The target was the RNA 2',3'-cyclic phosphodiesterase from Legionella.

Target sequence: MNTIRVFFAIVPPKEIRCHLLTVLQFLKQEMPGDYIRWVDIENLHITLHFIAQFRINDLALVSKRVSNALKDIPCFQLDLGPVEWFPSLRHPKILSLNVEPHDFLAKFVSIITQSFDFLNYPIESRSFRGHMTLARVHYQQKQQKLLSQFELGEIPPMTVDKIYFIESKPGQKRSTYTTLTEFQLLKTGQGK

Starting minibinder sequence: SELVERGKELADALEENTSDEAYERLKEFLKNAIERVKRSGGSEEELEILRFMLIAARYEYQQ

The predicted pose of the binder on its target:
């Protein structure tokens, strides 16, 4: 069976990316060394829904169904921050940027997944956690200092006007991302 | 513990080359390790570490 790894995502627009780059540069200066694997700025994203074994033959149908589901949904804003360790400060594995509101995003994810639920892809039973992964810590690295508090400048609210459908190709040390489809949300209020 | 250290080795392998096989191996190992520790009366600290490793493995795999 021909399957690929895919996910639906929000990708930060250019103006937000500039702020994220500043955040990453600061964090890299505070935690230098090779014990942290940083996500490249062009790969930063908010995963909405991941499908490990997406059947390639479903691409056109899923794209059409999701497009129809999203075309009348207005653009919206998300709040980014704070930066925190996940799963916890005592078990710091993933450096994560929190994304709010979680409940709105969970409902948004449901709109996407319900549009193709008849295709019987596995259902996510866990609560949705809005986040953006910034970095990962290696388990087998020598002990190094990690920040426990993050005093970073505020990131302005992020306007979301489109959703990406992305293929993740596994590679050595990192995945390569290819956009398969983009879904535009409804522009309202501002006009231009 | 030996189970935690073995889990870390499998997690590092997944991080070096993400694959369905590497993830299933790690996931299966961690689930079995958690059950073994629960059954033998192992420490809550060891259980917490193994459970967090399972959560982190999913995040790694879903990238």
């Amino acid at each position: 069976m021909n399957t690929i790894r895919v996910f639906f995502a929000i990708v930060p627009p250019k103006e937000i990316r500039c702020h994220l780059l500043t955040v990453l540069q600061f964090l890299k200066q505070e935690m230098p060394g090779d014990y942290i694997r940083w996500v490249d700025i062009e790969n930063l994203h908010i995963t909405l829904h991941f499908i490990a074994q997406f059947r390639i033959n479903d691409l056109a149908l899923v794209s059409k169904r999701v497009s129809n589901a999203l075309k009348d949904i207005p653009c919206f804003q998300l709040d980014l921050g704070p930066v925190e360790w996940f799963p916890s400060l005592r078990h710091p594995k993933i450096l994560s940027l929190n994304v709010e509101p979680h409940d709105f995003l969970a409902k948004f994810v449901s709109i996407i997944t319900q549009s193709f639920d008849f295709l019987n892809y596995p259902i996510e039973s866990r609560s949705f956690r809005g986040h953006m992964t910034l970095a990962r810590v290696h388990y087998q690295q020598k002990q190094q200092k990690l920040l426990s508090q993050f005093e970073l400048g505020e990131i302005p609210p992020m306007t979301v006007d489109k959703i990406y459908f992305i293929e993740s190709k596994p590679g050595q040390k990192r995945s390569t991302y290819t956009t398969l489809t983009e879904f535009q949300l409804l522009k309202t209020g501002q006009g231009k | 513990s030996e189970l935690v250290e073995r889990g870390k080795e499998l997690a590092d392998a997944l991080e070096e080359n993400t694959s369905d096989e590497a993830y299933e191996r790690l996931k299966e190992f961690l689930k079995n390790a958690i059950e073994r520790v629960k059954r033998s009366g192992g420490s809550e600290e060891e259980l917490e570490i193994l459970r967090f490793m399972l959560i982190a493995a999913r995040y790694e795999y879903q990238q």

All structures were generated by a model, and the effects on binding were predicted from those structures rather than measured.

## Mutant 1: I49F

I49, in helix 3 of the binder, rested against the target's H91. Replacing it with phenylalanine greatly improved predicted binding, making this mutant the best design so far. F49 kept the contact with H91 and also reached target Y139. The larger, flat side chain probably spanned these aromatic residues in a way that isoleucine could not.

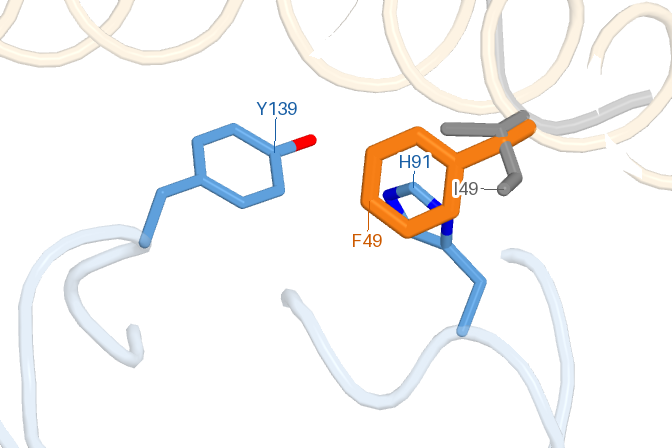
I49F beside target H91 and Y139, with the old side chain in gray, the new one in orange and target residues in blue. Dashes in these pictures mark polar contacts in a single prediction; the discussion ignores those that don't recur across predictions.

## Mutant 2: K8M/R58E

In the binder, K8 of helix 1 lay against target Y139, while R58 of helix 3 pressed against the similarly charged target R126. The double mutant scored below the best design so far and was dropped. M8 still met Y139, but E58 only grazed R126. Reversing a charge beside an arginine can look attractive, yet no salt bridge formed here. Either replacement could have caused the decline.

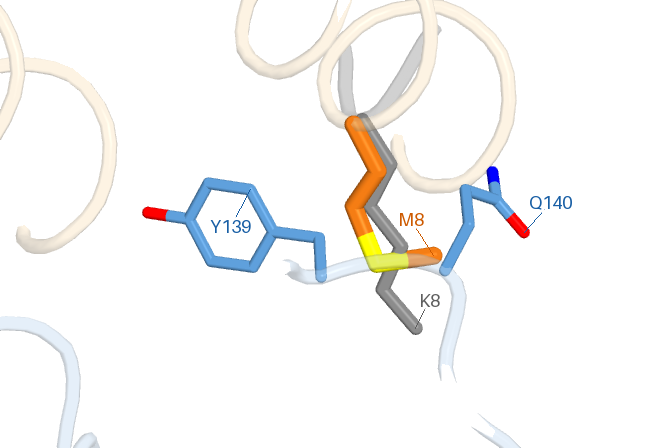
K8M with target Y139 and Q140.

## Mutant 3: D12E/Y59F

Binder D12, in helix 1, touched target Q140, and binder Y59, in helix 3, sat among target F86, I94 and H131. Predicted binding was weaker with these replacements, so neither was kept. E12 had no lasting contact with the target, and F59 held on to F86 and I94 but lost H131. Both the length of the acid and the tyrosine hydroxyl may have mattered, but their effects could not be separated.

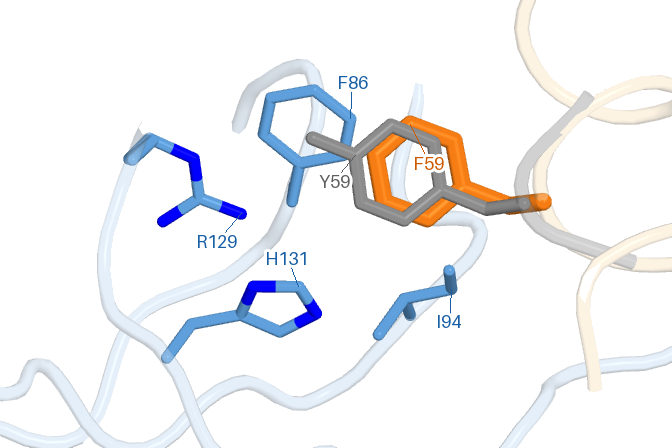
Y59F among target F86, I94, R129 and H131.

## Mutant 4: D20L

D20, in the binder's helix 2, formed a hydrogen bond with target Q53. Leucine here reduced predicted binding, and the aspartate stayed. L20 still leaned on Q53, while helix 3 lost contacts with target P87 and S88. A side chain unable to form hydrogen bonds was probably a poorer match for this polar part of the target.

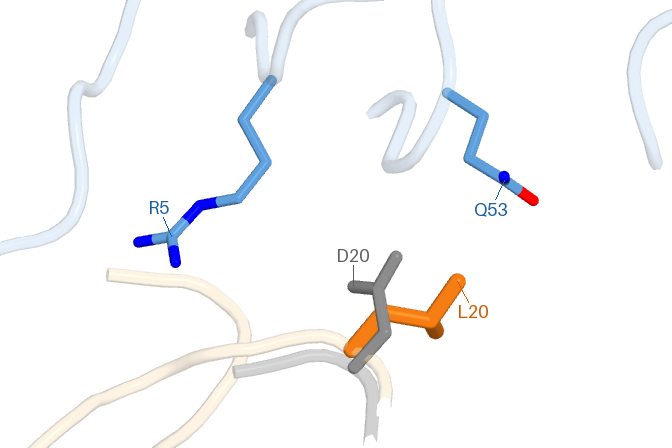
D20L near target R5 and Q53.

## Mutant 5: Y59A

This replacement removed the binder ring that lay against target F86, I94 and H131. The mutant scored below the best design so far and was set aside. A59 made only glancing contact with target I94 and R136. The likely reason was that a methyl group could not cover the largely nonpolar surface that tyrosine had buried.

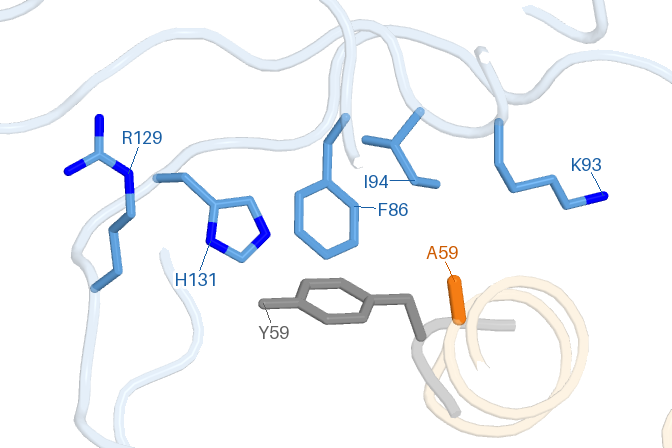
Y59A with target F86, K93, I94, R129 and H131.

## Mutant 6: D12E/F52W

Binder F52, in helix 3, sat against the target loop residues P87, S88 and H91, and binder D12 touched target Q140. Enlarging both was expected to reduce affinity, and the pair was not carried forward. W52 retained P87 and H91, reached target P92 and Y139, and hydrogen-bonded to the H91 backbone. E12 only brushed Y139 and Q140.

Meanwhile, binder I55 lost target F86, and binder E60 lost its salt bridge to target R136. Tryptophan may have gained its contacts at the expense of the rest of the helix, although D12E could also have been responsible.

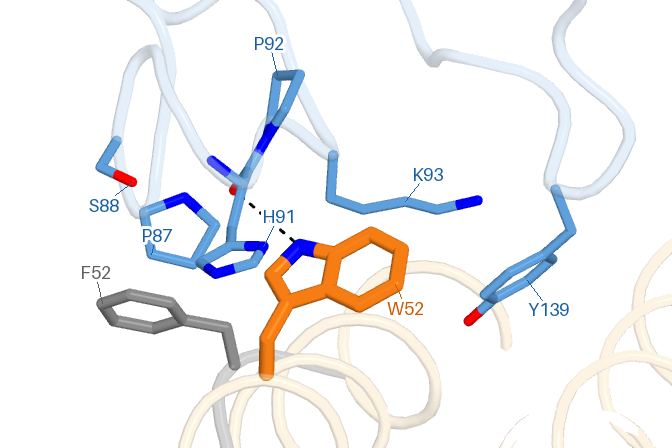
F52W with target P87, S88, H91, P92, K93 and Y139.

## Mutant 7: E15D

E15, in binder helix 1, formed salt bridges with target R37 and K93 and a hydrogen bond with H138. Shortening it left predicted binding essentially unchanged, so the glutamate was retained. D15 kept the bridge to K93 and lay against target R136. This basic patch seemed to accept an acid of either length.

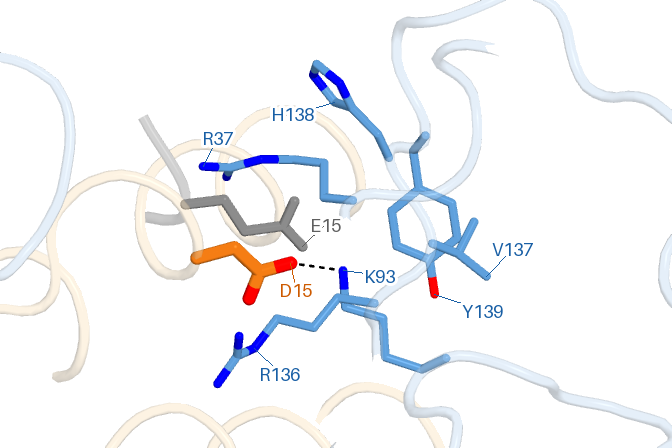
E15D with target R37, K93, R136, V137, H138 and Y139.

## Mutant 8: E16D

The next binder residue, E16, only skimmed target H138, G171 and Q172. With aspartate in its place, predicted binding was weaker, and the replacement was discarded. D16 nevertheless gained a salt bridge to target R37 and a hydrogen bond between its backbone and that of K173. These local contacts did not explain the result, though losses elsewhere, including binder D20 with target Q53 and binder M53 with target Y139, may have contributed.

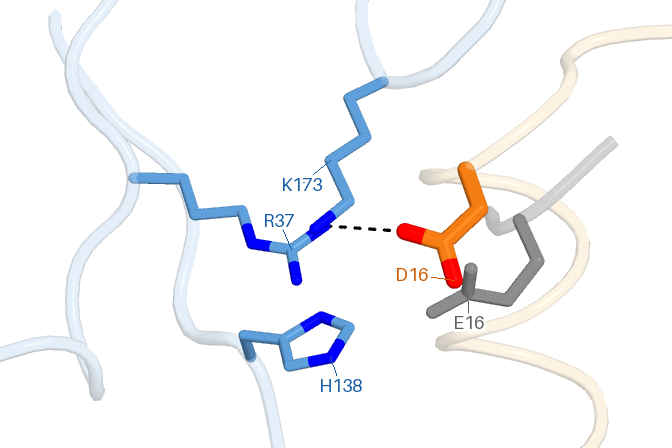
E16D near target R37, H138 and K173.

## Mutant 9: F52E

Here an acid replaced the binder ring that lay against target P87, S88 and H91. Predicted binding was improved, and F52E joined I49F in the best design so far. E52 stayed in contact with P87 and H91 while adding hydrogen bonds to S88 and H91. Elsewhere, binder D12 picked up target H138 and Y139.

Glutamate probably suited this partly polar loop because its carbon chain could still lie against the proline while its carboxylate engaged the serine and histidine.

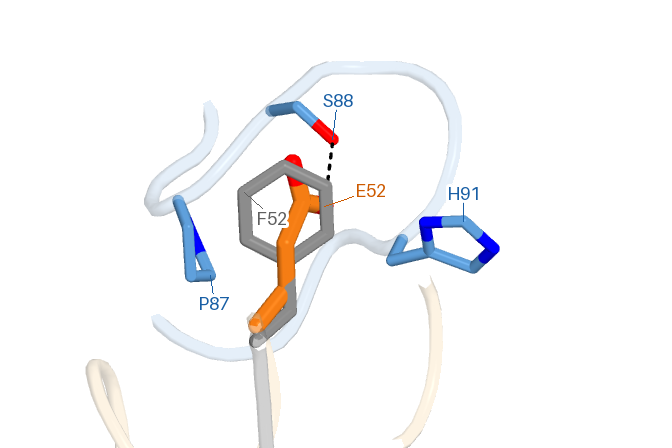
F52E against target P87, S88 and H91.

## Mutant 10: M53L/Q62E

Binder M53, in helix 3, contacted target Y139, and Q62, in the binder's C-terminal tail, rested on target F50. This mutant scored above the best design so far, and both replacements were carried forward. L53 lay against target K93 instead of Y139. E62 kept F50 and formed a salt bridge with target R126, although it also came close to the negatively charged E124. The new bridge was a plausible source of the gain, but neither replacement was tested alone.

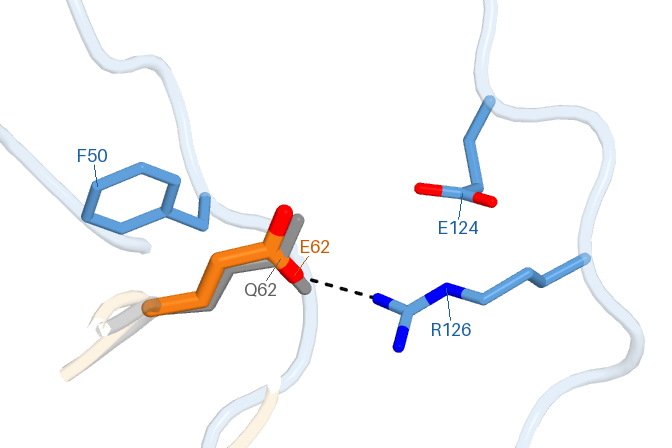
Q62E with target F50, E124 and R126.

## Mutant 11: I55M

I55, in binder helix 3, covered target F86 and P87. Methionine made no appreciable difference to predicted binding and was not adopted. M55 touched the same residues, while binder F49 lost contact with target Y139. Either hydrophobic side chain appeared adequate for this nonpolar patch.

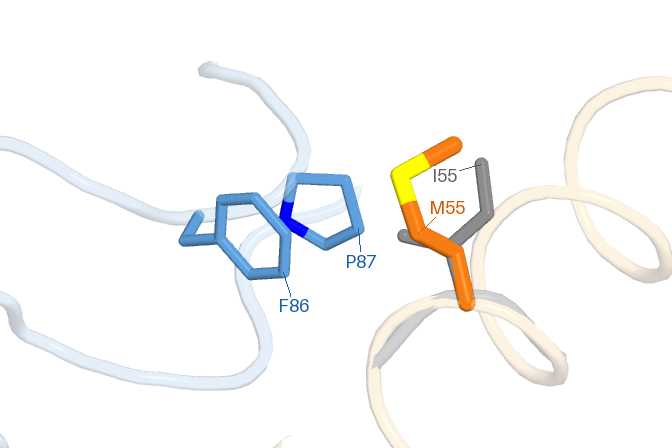
I55M against target F86 and P87.

## Mutant 12: S19R/Y59L

S19, in the loop after binder helix 1, touched target P170. Binder Y59 by now nestled among target F86, R126, R129 and H131. Predicted binding was much weaker after these replacements, and both were rejected. R19 sat near the positive charge of target R5, and L59 contacted only F86 and I94.

The binder also shifted on the target, with helix 1 losing contacts to H138 and Y139. Charge repulsion and loss of the aromatic ring were both plausible causes.

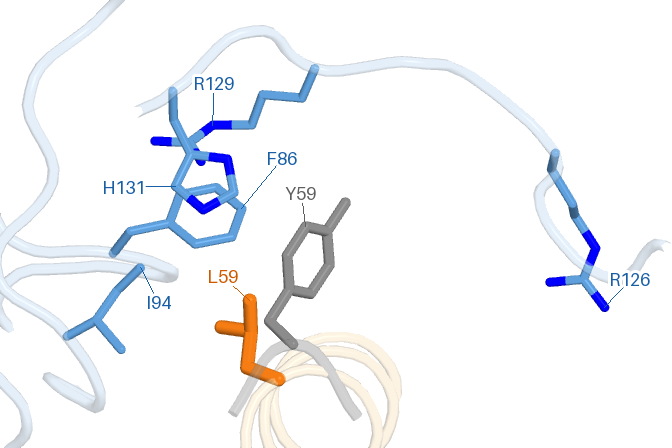
Y59L with target F86, I94, R126, R129 and H131.

## Mutant 13: K8Y

Binder K8 lay along target Y139. With tyrosine at this position, the mutant scored far below the best design so far, so lysine remained. Y8 still touched Y139, and that contact alone did not explain the drop. However, binder D12 lost its hydrogen bond to the target's Q140 backbone, and binder E16 and N17 lost target H138 and G171, respectively. The bulky ring may have disturbed the seating of helix 1.

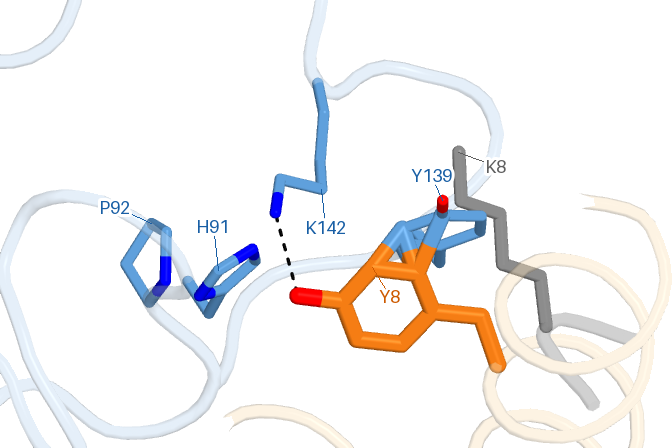
K8Y near target H91, P92, Y139 and K142.

## Mutant 14: E52N/Y61M

Binder E52 touched target P87 and hydrogen-bonded to S88 and H91. Binder Y61, at the end of helix 3, lay against target R5 and F50 and made a backbone hydrogen bond to R5. Together the replacements were expected to reduce affinity sharply, and neither was kept.

N52 contacted target F86 and P87 without the former hydrogen bonds, and M61 retained only the backbone bond. The binder moved as well, with its K8 and A11 leaving target Y139. Losing either the glutamate's polar contacts or the tyrosine's packing could have loosened the original arrangement.

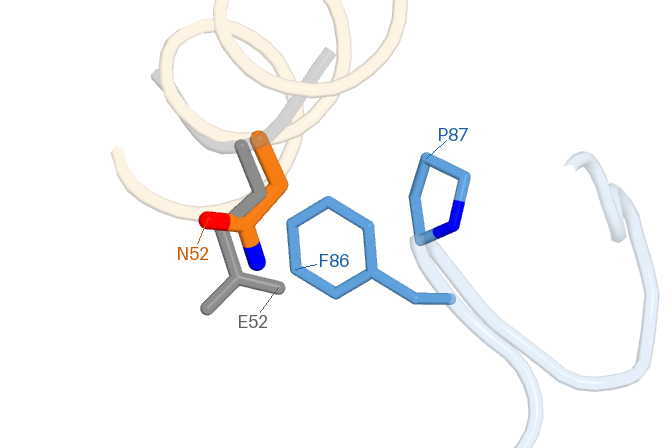
E52N with target F86 and P87, the old binder superimposed on the new pose.

## Mutant 15: D12T

At this stage binder D12 contacted target H138, Y139 and Q140 and hydrogen-bonded to the backbone of Y139 and Q140. Threonine greatly reduced predicted binding and was not retained. T12 made only faint contact with Y139, and binder E16 lost its salt bridge to target R37. Aspartate probably offered the reach and geometry needed to accept hydrogen bonds from this loop. That reading also fitted the poor contacts of the longer glutamate in mutants 3 and 6.

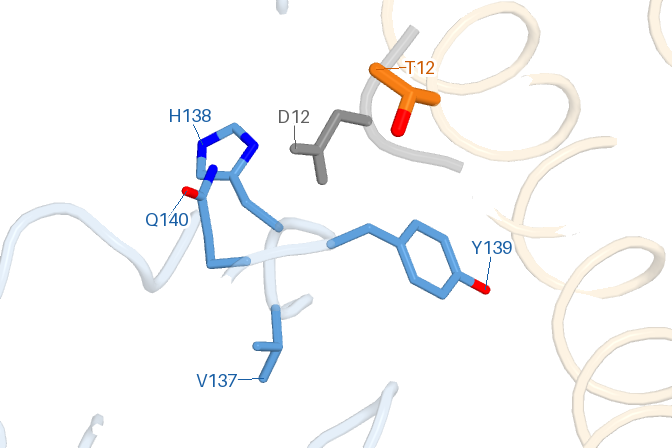
D12T beside target V137, H138, Y139 and Q140.

## The resulting design

The best design overall was mutant 10, which carried I49F/F52E/M53L/Q62E. Its predicted binding was far stronger than that of the starting design, and its interface was modelled with confidence.

Final sequence: SELVERGKELADALEENTSDEAYERLKEFLKNAIERVKRSGGSEEELEFLRELLIAARYEYEQ

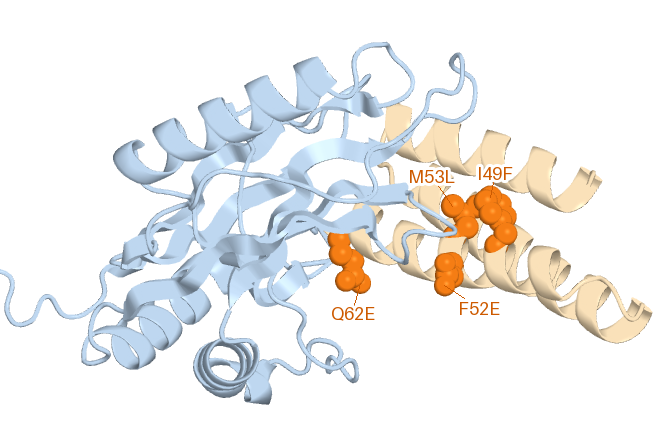
The final complex, with the target in pale blue, the binder in pale orange and the side chains that differ from the start as orange spheres.

## What the predictions favored

Binder helices 1 and 3 carried most of the interface. Along helix 3, the predictions favored phenylalanine at 49 to span target H91 and Y139, and glutamate at 52 to hydrogen-bond with S88 and H91. Position 55 accepted either isoleucine or methionine against target F86 and P87. Tyrosine was preferred at 59, where every mutant lacking it scored lower, although only alanine was tested alone. Support for binder L53, Y61 and E62 came only from paired replacements.

On helix 1, the predictions favored aspartate at 12 against the target's H138 to Q140 loop, lysine at 8 beside Y139, an acid of either length at 15, and glutamate over aspartate at 16. More broadly, the target presented a basic surface, and the final binder met it with acids: E15 and E16 at target R37, D20 at R5, E48 at R90, E60 at K93 and R136, and E62 at R126.

The clearest things to avoid, by these predictions, were tyrosine at 8 and threonine at 12, followed by aspartate at 16, leucine at 20 and alanine at 59. A positive charge near target R5 was also suspect, though never isolated. New local contacts did not guarantee stronger predicted binding, so a replacement was best judged by what happened across the whole interface.